The target was a cytochrome c domain-containing protein from Acidobacteriota, possibly a single domain of it.

Target sequence: MSIPRLALAVLLCGATLAAQPKKEPPPFGGDYPKYWLDVCARCHGVNGNGRDNAGSPLPDNGFDFTDSRKAGRKKDSDWVRITLEGKEKMPAFKGKLTPEQAQKMVTDIIRPFGARH

Starting nanobody, numbered sequentially like the target: EVQLVESGGGQVETGGSLRLSCQASGSISSLNLVAWFRQRPGKEREFVATIFIVGNVKTYGSSVKGRFTISRDNAKSTVYLQMNSLKPEDTAVYYCYAFSRSGESWGQGTQVTVSS

Predicted structure:
Amino acid sequence: MSIPRLALAVLLCGATLAAQPKKEPPPFGGDYPKYWLDVCARCHGVNGNGRDNAGSPLPDNGFDFTDSRKAGRKKDSDWVRITLEGKEKMPAFKGKLTPEQAQKMVTDIIRPFGARH
Amino acid sequence: EVQLVESGGGQVETGGSLRLSCQASGSISSLNLVAWFRQRPGKEREFVATIFIVGNVKTYGSSVKGRFTISRDNAKSTVYLQMNSLKPEDTAVYYCYAFSRSGESWGQGTQVTVSS
């Protein structure tokens, strides 16, 4: 029996496992900036502008929170609702964040991106 | 991997001020952000302040906004937390945190104690 053909079968099984996309957000660990960085920034960018560190648009990029005109037209409650319920490519975070935790994410992390300081 | 060393903790009376320092082993200009967290007695660790390096955006936890100021000195590779109008509920171990493309780093923590 050829040993190389058994190795190929093992590699194909590994590749199949790697193809499964993640759709559900992870549970909140208590650290708002860390959760932003590990979870939200994949689409929103570390700086809340929908771009990576090189300035290129992220895949599935979200709302640009640094655009003060657009951000100023949204209430905090609008963003809390979208965070909990999801919208389009934005997954729902209910069950992972409480309403109070979503509110703190909005007020302490997200809103400041669009405020001039 | 960036290493962080906090300093400036200590005891102070209510209404007093302290300045915490976080010195990074490398240039802070290469980081994505530097933040301060704290763990109050019997509580979970909580966010205090963040500086997002590229945009120079500063964010604060609602309990400290208006009293605490985060800042940086790139030449000294240091991030500061100026804590004014301190209250007994600010008593905690304060941790420096940094994030970059190479991962995250935490300092060992510095104790701040605010007496009545």

Every structure and every effect on binding described here was computed rather than measured.

## Candidate 1: Gly55Ser

Against the target, the Gly55Ser form was predicted to perform on a par with the parent, which at this stage was the starting nanobody. The edit gave a glycine in the binder's CDR2 loop a small, polar side chain. Neither version could be placed reliably on the target, so there were no contacts to compare. Gly55 stayed.

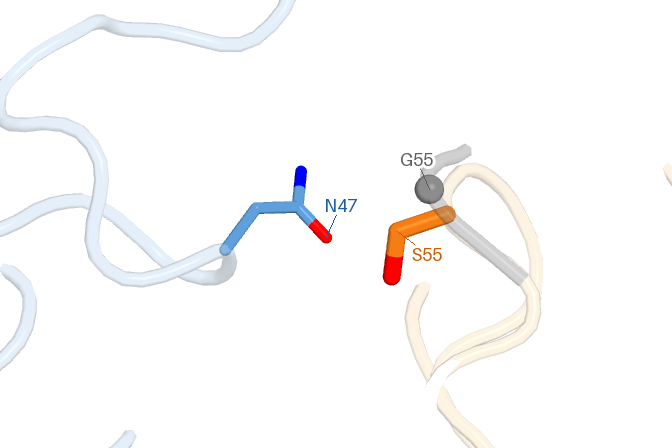
Gly55Ser beside target Asn47, with the old residue in gray, the new one in orange and the target's residues in blue. Each close-up shows one of several predicted models, with close polar atoms joined by dashes; only those that persist from model to model count as bonds in the text.

## Candidate 2: Thr59Met

Thr59Met bound more weakly than the parent in the prediction. A short, branched CDR2 side chain with a hydroxyl group became a longer, flexible one without it. The binding position was uncertain before and after, so the decline could not be traced to a contact. The edit was dropped.

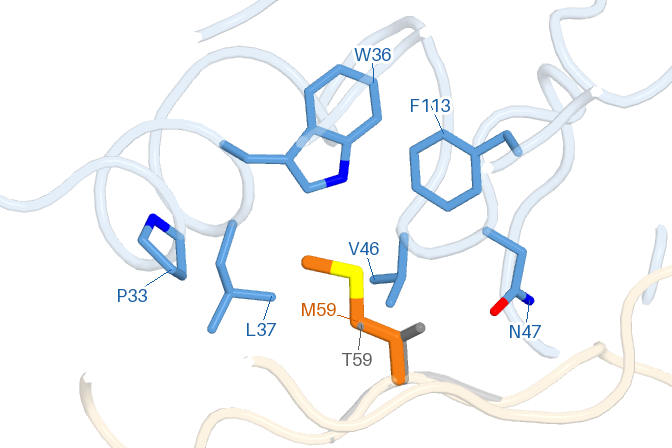
Thr59Met, with the old binder laid onto the new pose, shown with target residues including Trp36, Leu37 and Phe113.

## Candidate 3: Gly55Glu

Given Gly55Glu, the model expected diminished binding. Again no dependable complex emerged. Since serine had been tolerated at this CDR2 position, glutamate's charge or length was a likelier cause than the loss of glycine's flexibility, though no contacts supported that inference. The parent was kept.

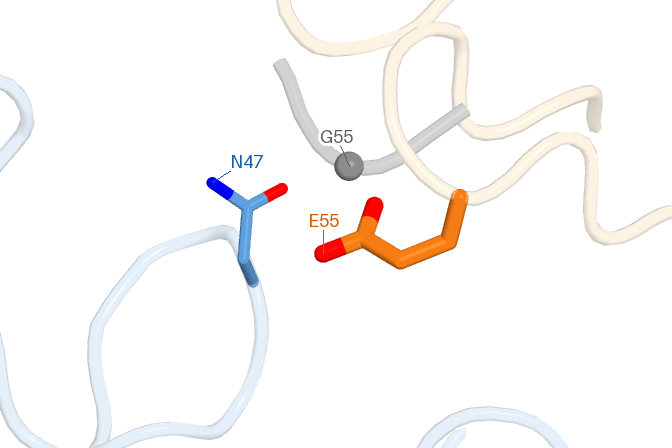
Gly55Glu beside target Asn47.

## Candidate 4: Val57Arg

The Val57Arg form was predicted to do worse against the target than the parent. It traded a compact hydrophobic side chain in CDR2 for a long, positively charged one. With both versions lacking a settled orientation, the structures offered no explanation, and Val57 remained.

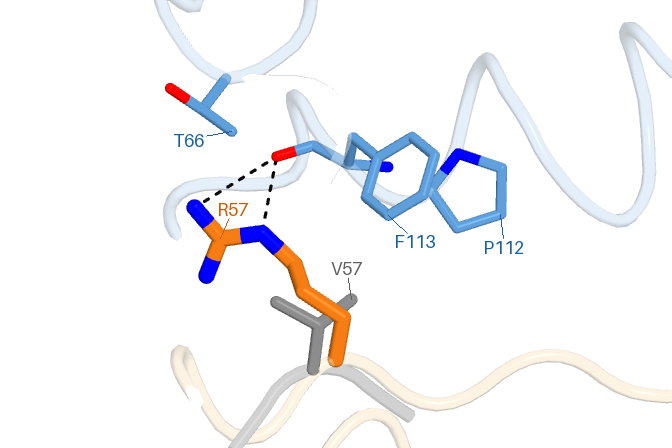
Val57Arg with target Thr66, Pro112 and Phe113.

## Candidate 5: Asn32Asp + Arg101Glu

Asn32Asp + Arg101Glu gave stronger predicted binding than the parent. For the first time, the nanobody took up a well-defined position on the target. Even so, its Asp32, in CDR1, only grazed target Leu37, and its Glu101, in CDR3, held no consistent contact.

These contacts did not explain the gain. Both edits made the binder more negative, which may have suited a target surface that included Lys34, but neither was tested alone and neither could take the credit. The pair was carried forward as the new parent.

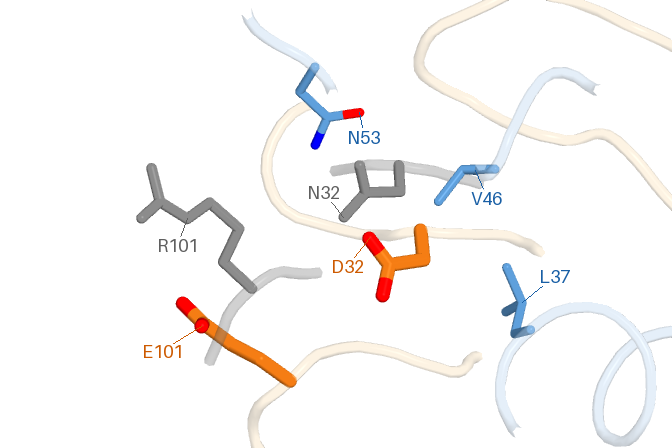
Asn32Asp + Arg101Glu with target Leu37, Val46 and Asn53.

## Candidate 6: Phe52Asn + Tyr97Phe

With Phe52Asn + Tyr97Phe, the model expected greatly diminished binding. In the parent, the binder's Phe52 in CDR2 lay against target Trp36 and Phe113, while Tyr97 in CDR3 brushed target Lys34. The candidate no longer settled on the target.

Asparagine is a poor substitute for a phenyl ring among aromatic neighbors, because it offers less nonpolar surface and its amide needs hydrogen-bond partners. That looked more disruptive than removing a hydroxyl from Tyr97, but the two effects were not separated. Both edits were discarded.

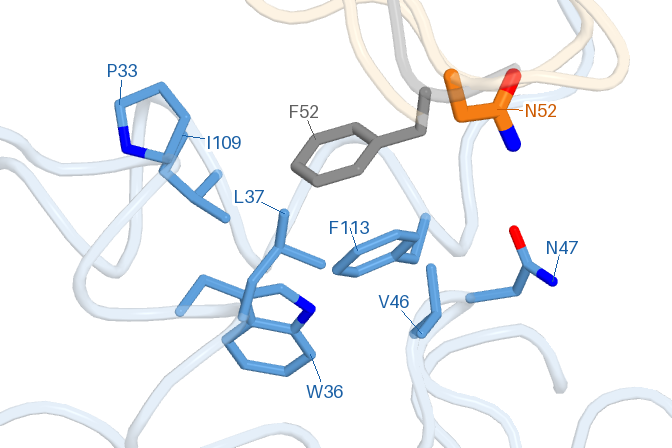
Phe52Asn, with the candidate laid onto the parent's pose, among target residues including Trp36, Val46 and Phe113.

## Candidate 7: Leu33Tyr

Against the target, the Leu33Tyr form was predicted to perform far worse than the parent. The binder's Leu33, in CDR1, had made a hydrophobic contact with Leu37 on a target helix. With tyrosine there, the placement of the whole nanobody became uncertain. A broad, rigid ring probably could not fit where the leucine had rested. Leu33 was retained.

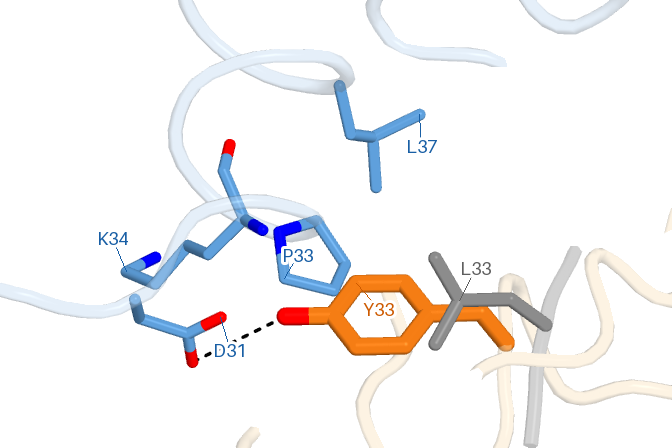
Leu33Tyr with target Asp31, Pro33, Lys34 and Leu37.

## Candidate 8: Val57Trp

Val57Trp was much weaker than the parent in computed binding. The binder's Val57 had nestled against target Pro112 and Phe113, and the tryptophan version had no reliable binding mode. Tryptophan is also hydrophobic, so its bulk was the likely problem. The earlier decline with arginine, another large residue, was consistent with a site suited to something compact. The parent stood.

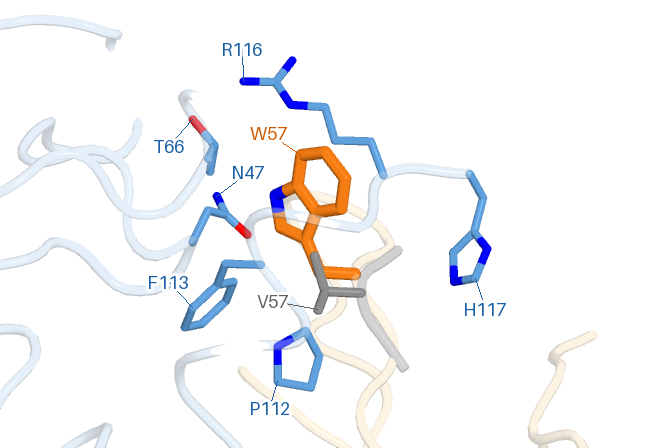
Val57Trp with target residues including Pro112, Phe113 and Arg116.

## Candidate 9: Gly55Phe

Given Gly55Phe, the model expected greatly improved binding. The binder's Gly55 had formed a hydrogen bond through its backbone to Asn47, in a target loop. Phe55 instead rested against that asparagine, and elsewhere the binder's Glu101 gained a hydrogen bond to target Asn53.

A polar residue such as asparagine still has a flat amide face and a methylene group that a nonpolar side chain can cover. Phenylalanine plausibly supplied that cover better than serine or glutamate could, although those had been tried in a different parent. This candidate became the parent.

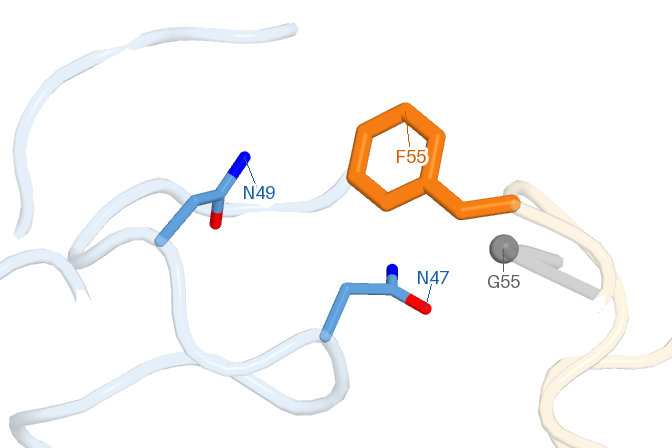
Gly55Phe with target Asn47 and Asn49.

## Candidate 10: Asn56Asp

The Asn56Asp form was predicted to perform about as well as the parent. Neither side chain at this CDR2 position kept a lasting contact with the target, which probably explained why the added charge mattered so little. Being next to an interface residue in the sequence did not make position 56 part of the interface. The edit was not adopted.

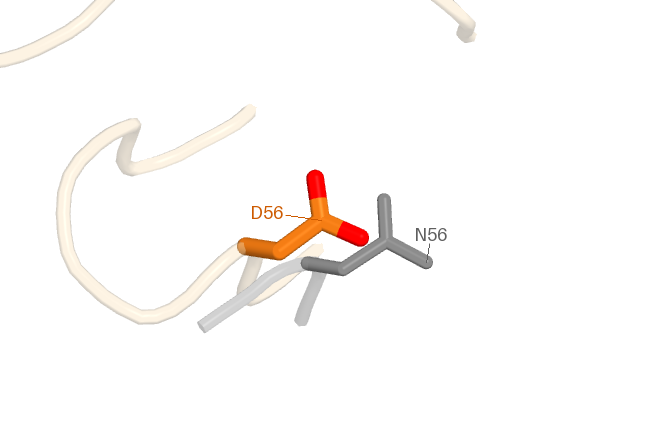
Asn56Asp, with no target residue near enough to be drawn.

## Candidate 11: Phe55Leu

Phe55Leu and the parent were roughly equivalent in predicted binding. Leucine leaned on target Asn47 as phenylalanine had, suggesting that the position needed nonpolar bulk but not necessarily a ring. In the binder's framework, Phe47 picked up a contact with target Ile109 and Lys65 formed a salt bridge with target Asp108, yet these brought no clear net gain. Phe55 stayed.

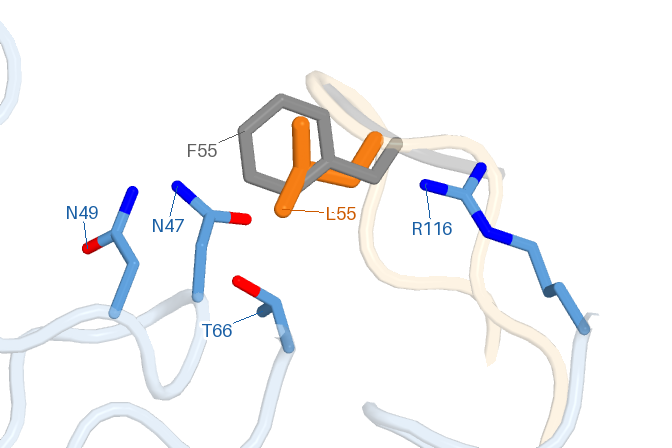
Phe55Leu with target Asn47, Asn49, Thr66 and Arg116.

## Candidate 12: Phe55Leu + Thr59Asn

For Phe55Leu + Thr59Asn, the model expected sharply reduced binding. Leu55 still met target Asn47, and because that edit had been neutral alone, the loss pointed to Thr59Asn.

The binder's Thr59 had hydrogen-bonded to the backbone of target Asp108 while fitting against Asp108 and Pro112. Asn59 kept the hydrogen bond and the Asp108 contact, but touched target Ile109 in place of Pro112. Preserving the hydrogen bond was therefore not enough. Threonine's short, branched shape probably mattered too, an inference that also fitted the earlier decline with methionine. Neither edit was kept.

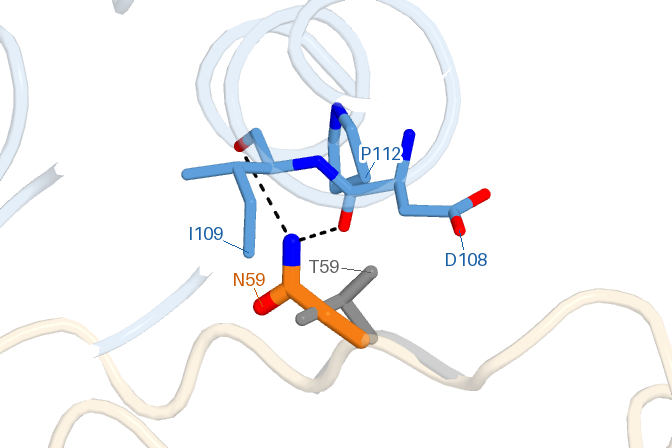
Thr59Asn with target Asp108, Ile109 and Pro112.

## Candidate 13: Val54Arg

Against the target, the Val54Arg form was predicted to outperform the parent. The binder's Val54, in CDR2, had only skimmed target Asn47. Arginine reached target Asn53, lying against it and forming a hydrogen bond to its backbone. Its length and its hydrogen-bond donors seemed to suit this polar loop, to which valine's side chain could offer neither. Arg54 was carried forward.

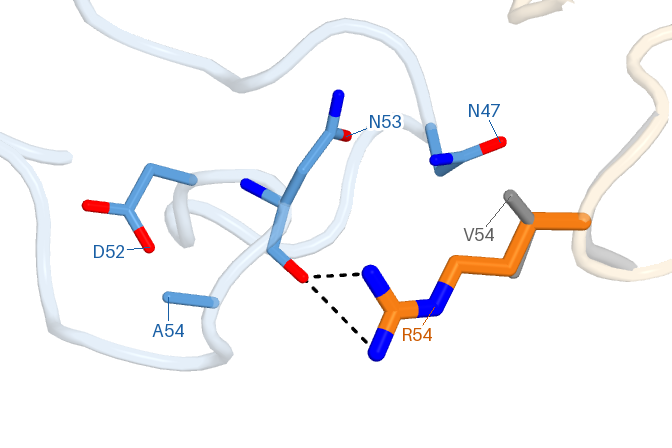
Val54Arg with target Asn47, Asp52, Asn53 and Ala54.

## Candidate 14: Phe52Ala + Phe99His

Phe52Ala + Phe99His was far weaker than the parent in predicted binding. The binder's Phe52 had sat among target Trp36, Val46 and Phe113, and Phe99 in CDR3 had covered target Leu37. After the edits, no trustworthy complex was found.

Alanine removed one ring and histidine made the other smaller and more polar, so either could have undermined the hydrophobic contact. Both candidates that replaced Phe52 had now fared very poorly, but each carried a second edit, leaving its importance likely rather than isolated. The parent was unchanged.

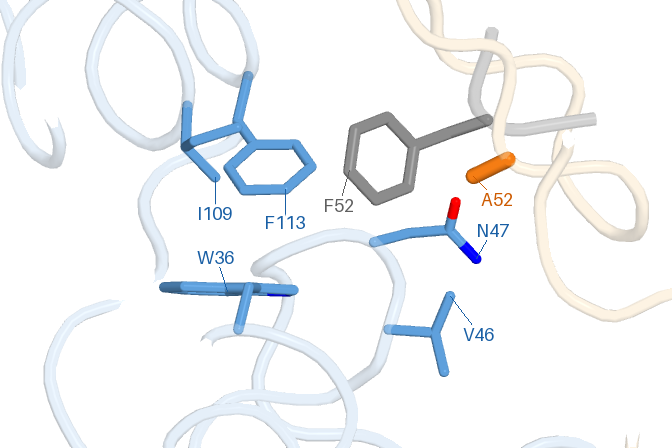
Phe52Ala among target residues including Trp36, Val46 and Phe113.

## Candidate 15: Leu33Met

Given Leu33Met, the model expected improved binding. The binder's Met33 kept leucine's contact with target Leu37 and extended to target Pro33. The framework's Phe47 also gained a contact with target Ile109. Methionine is unbranched and flexible, so it could probably follow the helix surface without the crowding suspected for tyrosine. This candidate became the parent.

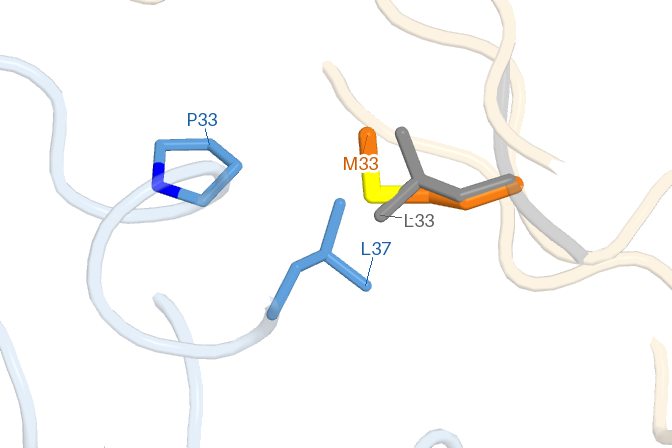
Leu33Met with target Pro33 and Leu37.

## Candidate 16: Met33Trp

The Met33Trp form was predicted to perform far worse against the target than the parent. Where methionine had fitted against target Pro33 and Leu37, tryptophan left the nanobody without a clear position. Tyrosine had done the same, so the site appeared to accept aliphatic chains but not large rings. Met33 was kept.

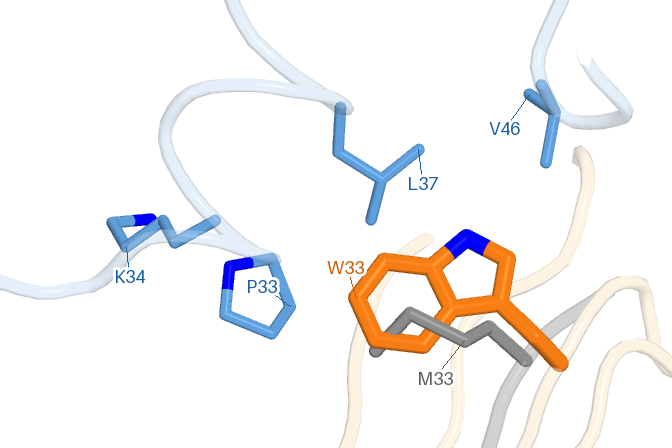
Met33Trp with target Pro33, Lys34, Leu37 and Val46.

## The resulting design

Candidate 15 was the best overall, carrying Asn32Asp + Leu33Met + Val54Arg + Gly55Phe + Arg101Glu. It was predicted to bind far better than the starting nanobody, and its interface was modelled with confidence.

Final sequence: EVQLVESGGGQVETGGSLRLSCQASGSISSLDMVAWFRQRPGKEREFVATIFIRFNVKTYGSSVKGRFTISRDNAKSTVYLQMNSLKPEDTAVYYCYAFSESGESWGQGTQVTVSS

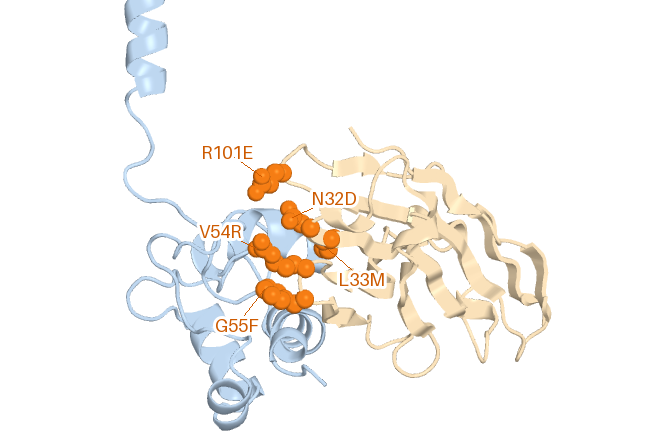
The whole final complex, with the target in pale blue, the binder in pale orange and the side chains that differ from the start as orange spheres.

## What this target wanted from a binder

The predictions favored closely fitted nonpolar side chains over the target's helices. Binder position 33 did best with a flexible methionine against target Pro33 and Leu37. Position 57 suited a compact valine against target Pro112 and Phe113, and position 59 a threonine that both touched target Pro112 and hydrogen-bonded to the backbone of target Asp108. The binder's Phe52, against target Trp36, Val46 and Phe113, and its Tyr97 and Phe99, against target Leu37, looked worth preserving, though they were only edited in pairs.

At the target's loops, the predictions favored phenylalanine or leucine at binder position 55 to cover Asn47, and arginine at 54 to reach the backbone of Asn53. The binder's Asp32 and Glu101, favored as a pair, both hydrogen-bonded to target Asn53 in the final complex.

Binder residues that were never edited completed the modelled interface. Phe37 lay against target Asp31 and Pro33, Phe47 against target Tyr32, Pro33, Asp108 and Ile109, and Trp106 against target Lys34. Salt bridges joined binder Arg45 to target Asp31 and binder Glu104 to target Lys34.

In the binder, the predictions argued against large rings at 33, bulky residues at 57, methionine or asparagine at 59, glutamate at 55 and, less certainly, the loss of the ring at 52. Added bulk was favored where there seemed to be room for it, beside the target's loops, while against the helices shape appeared to matter more than size.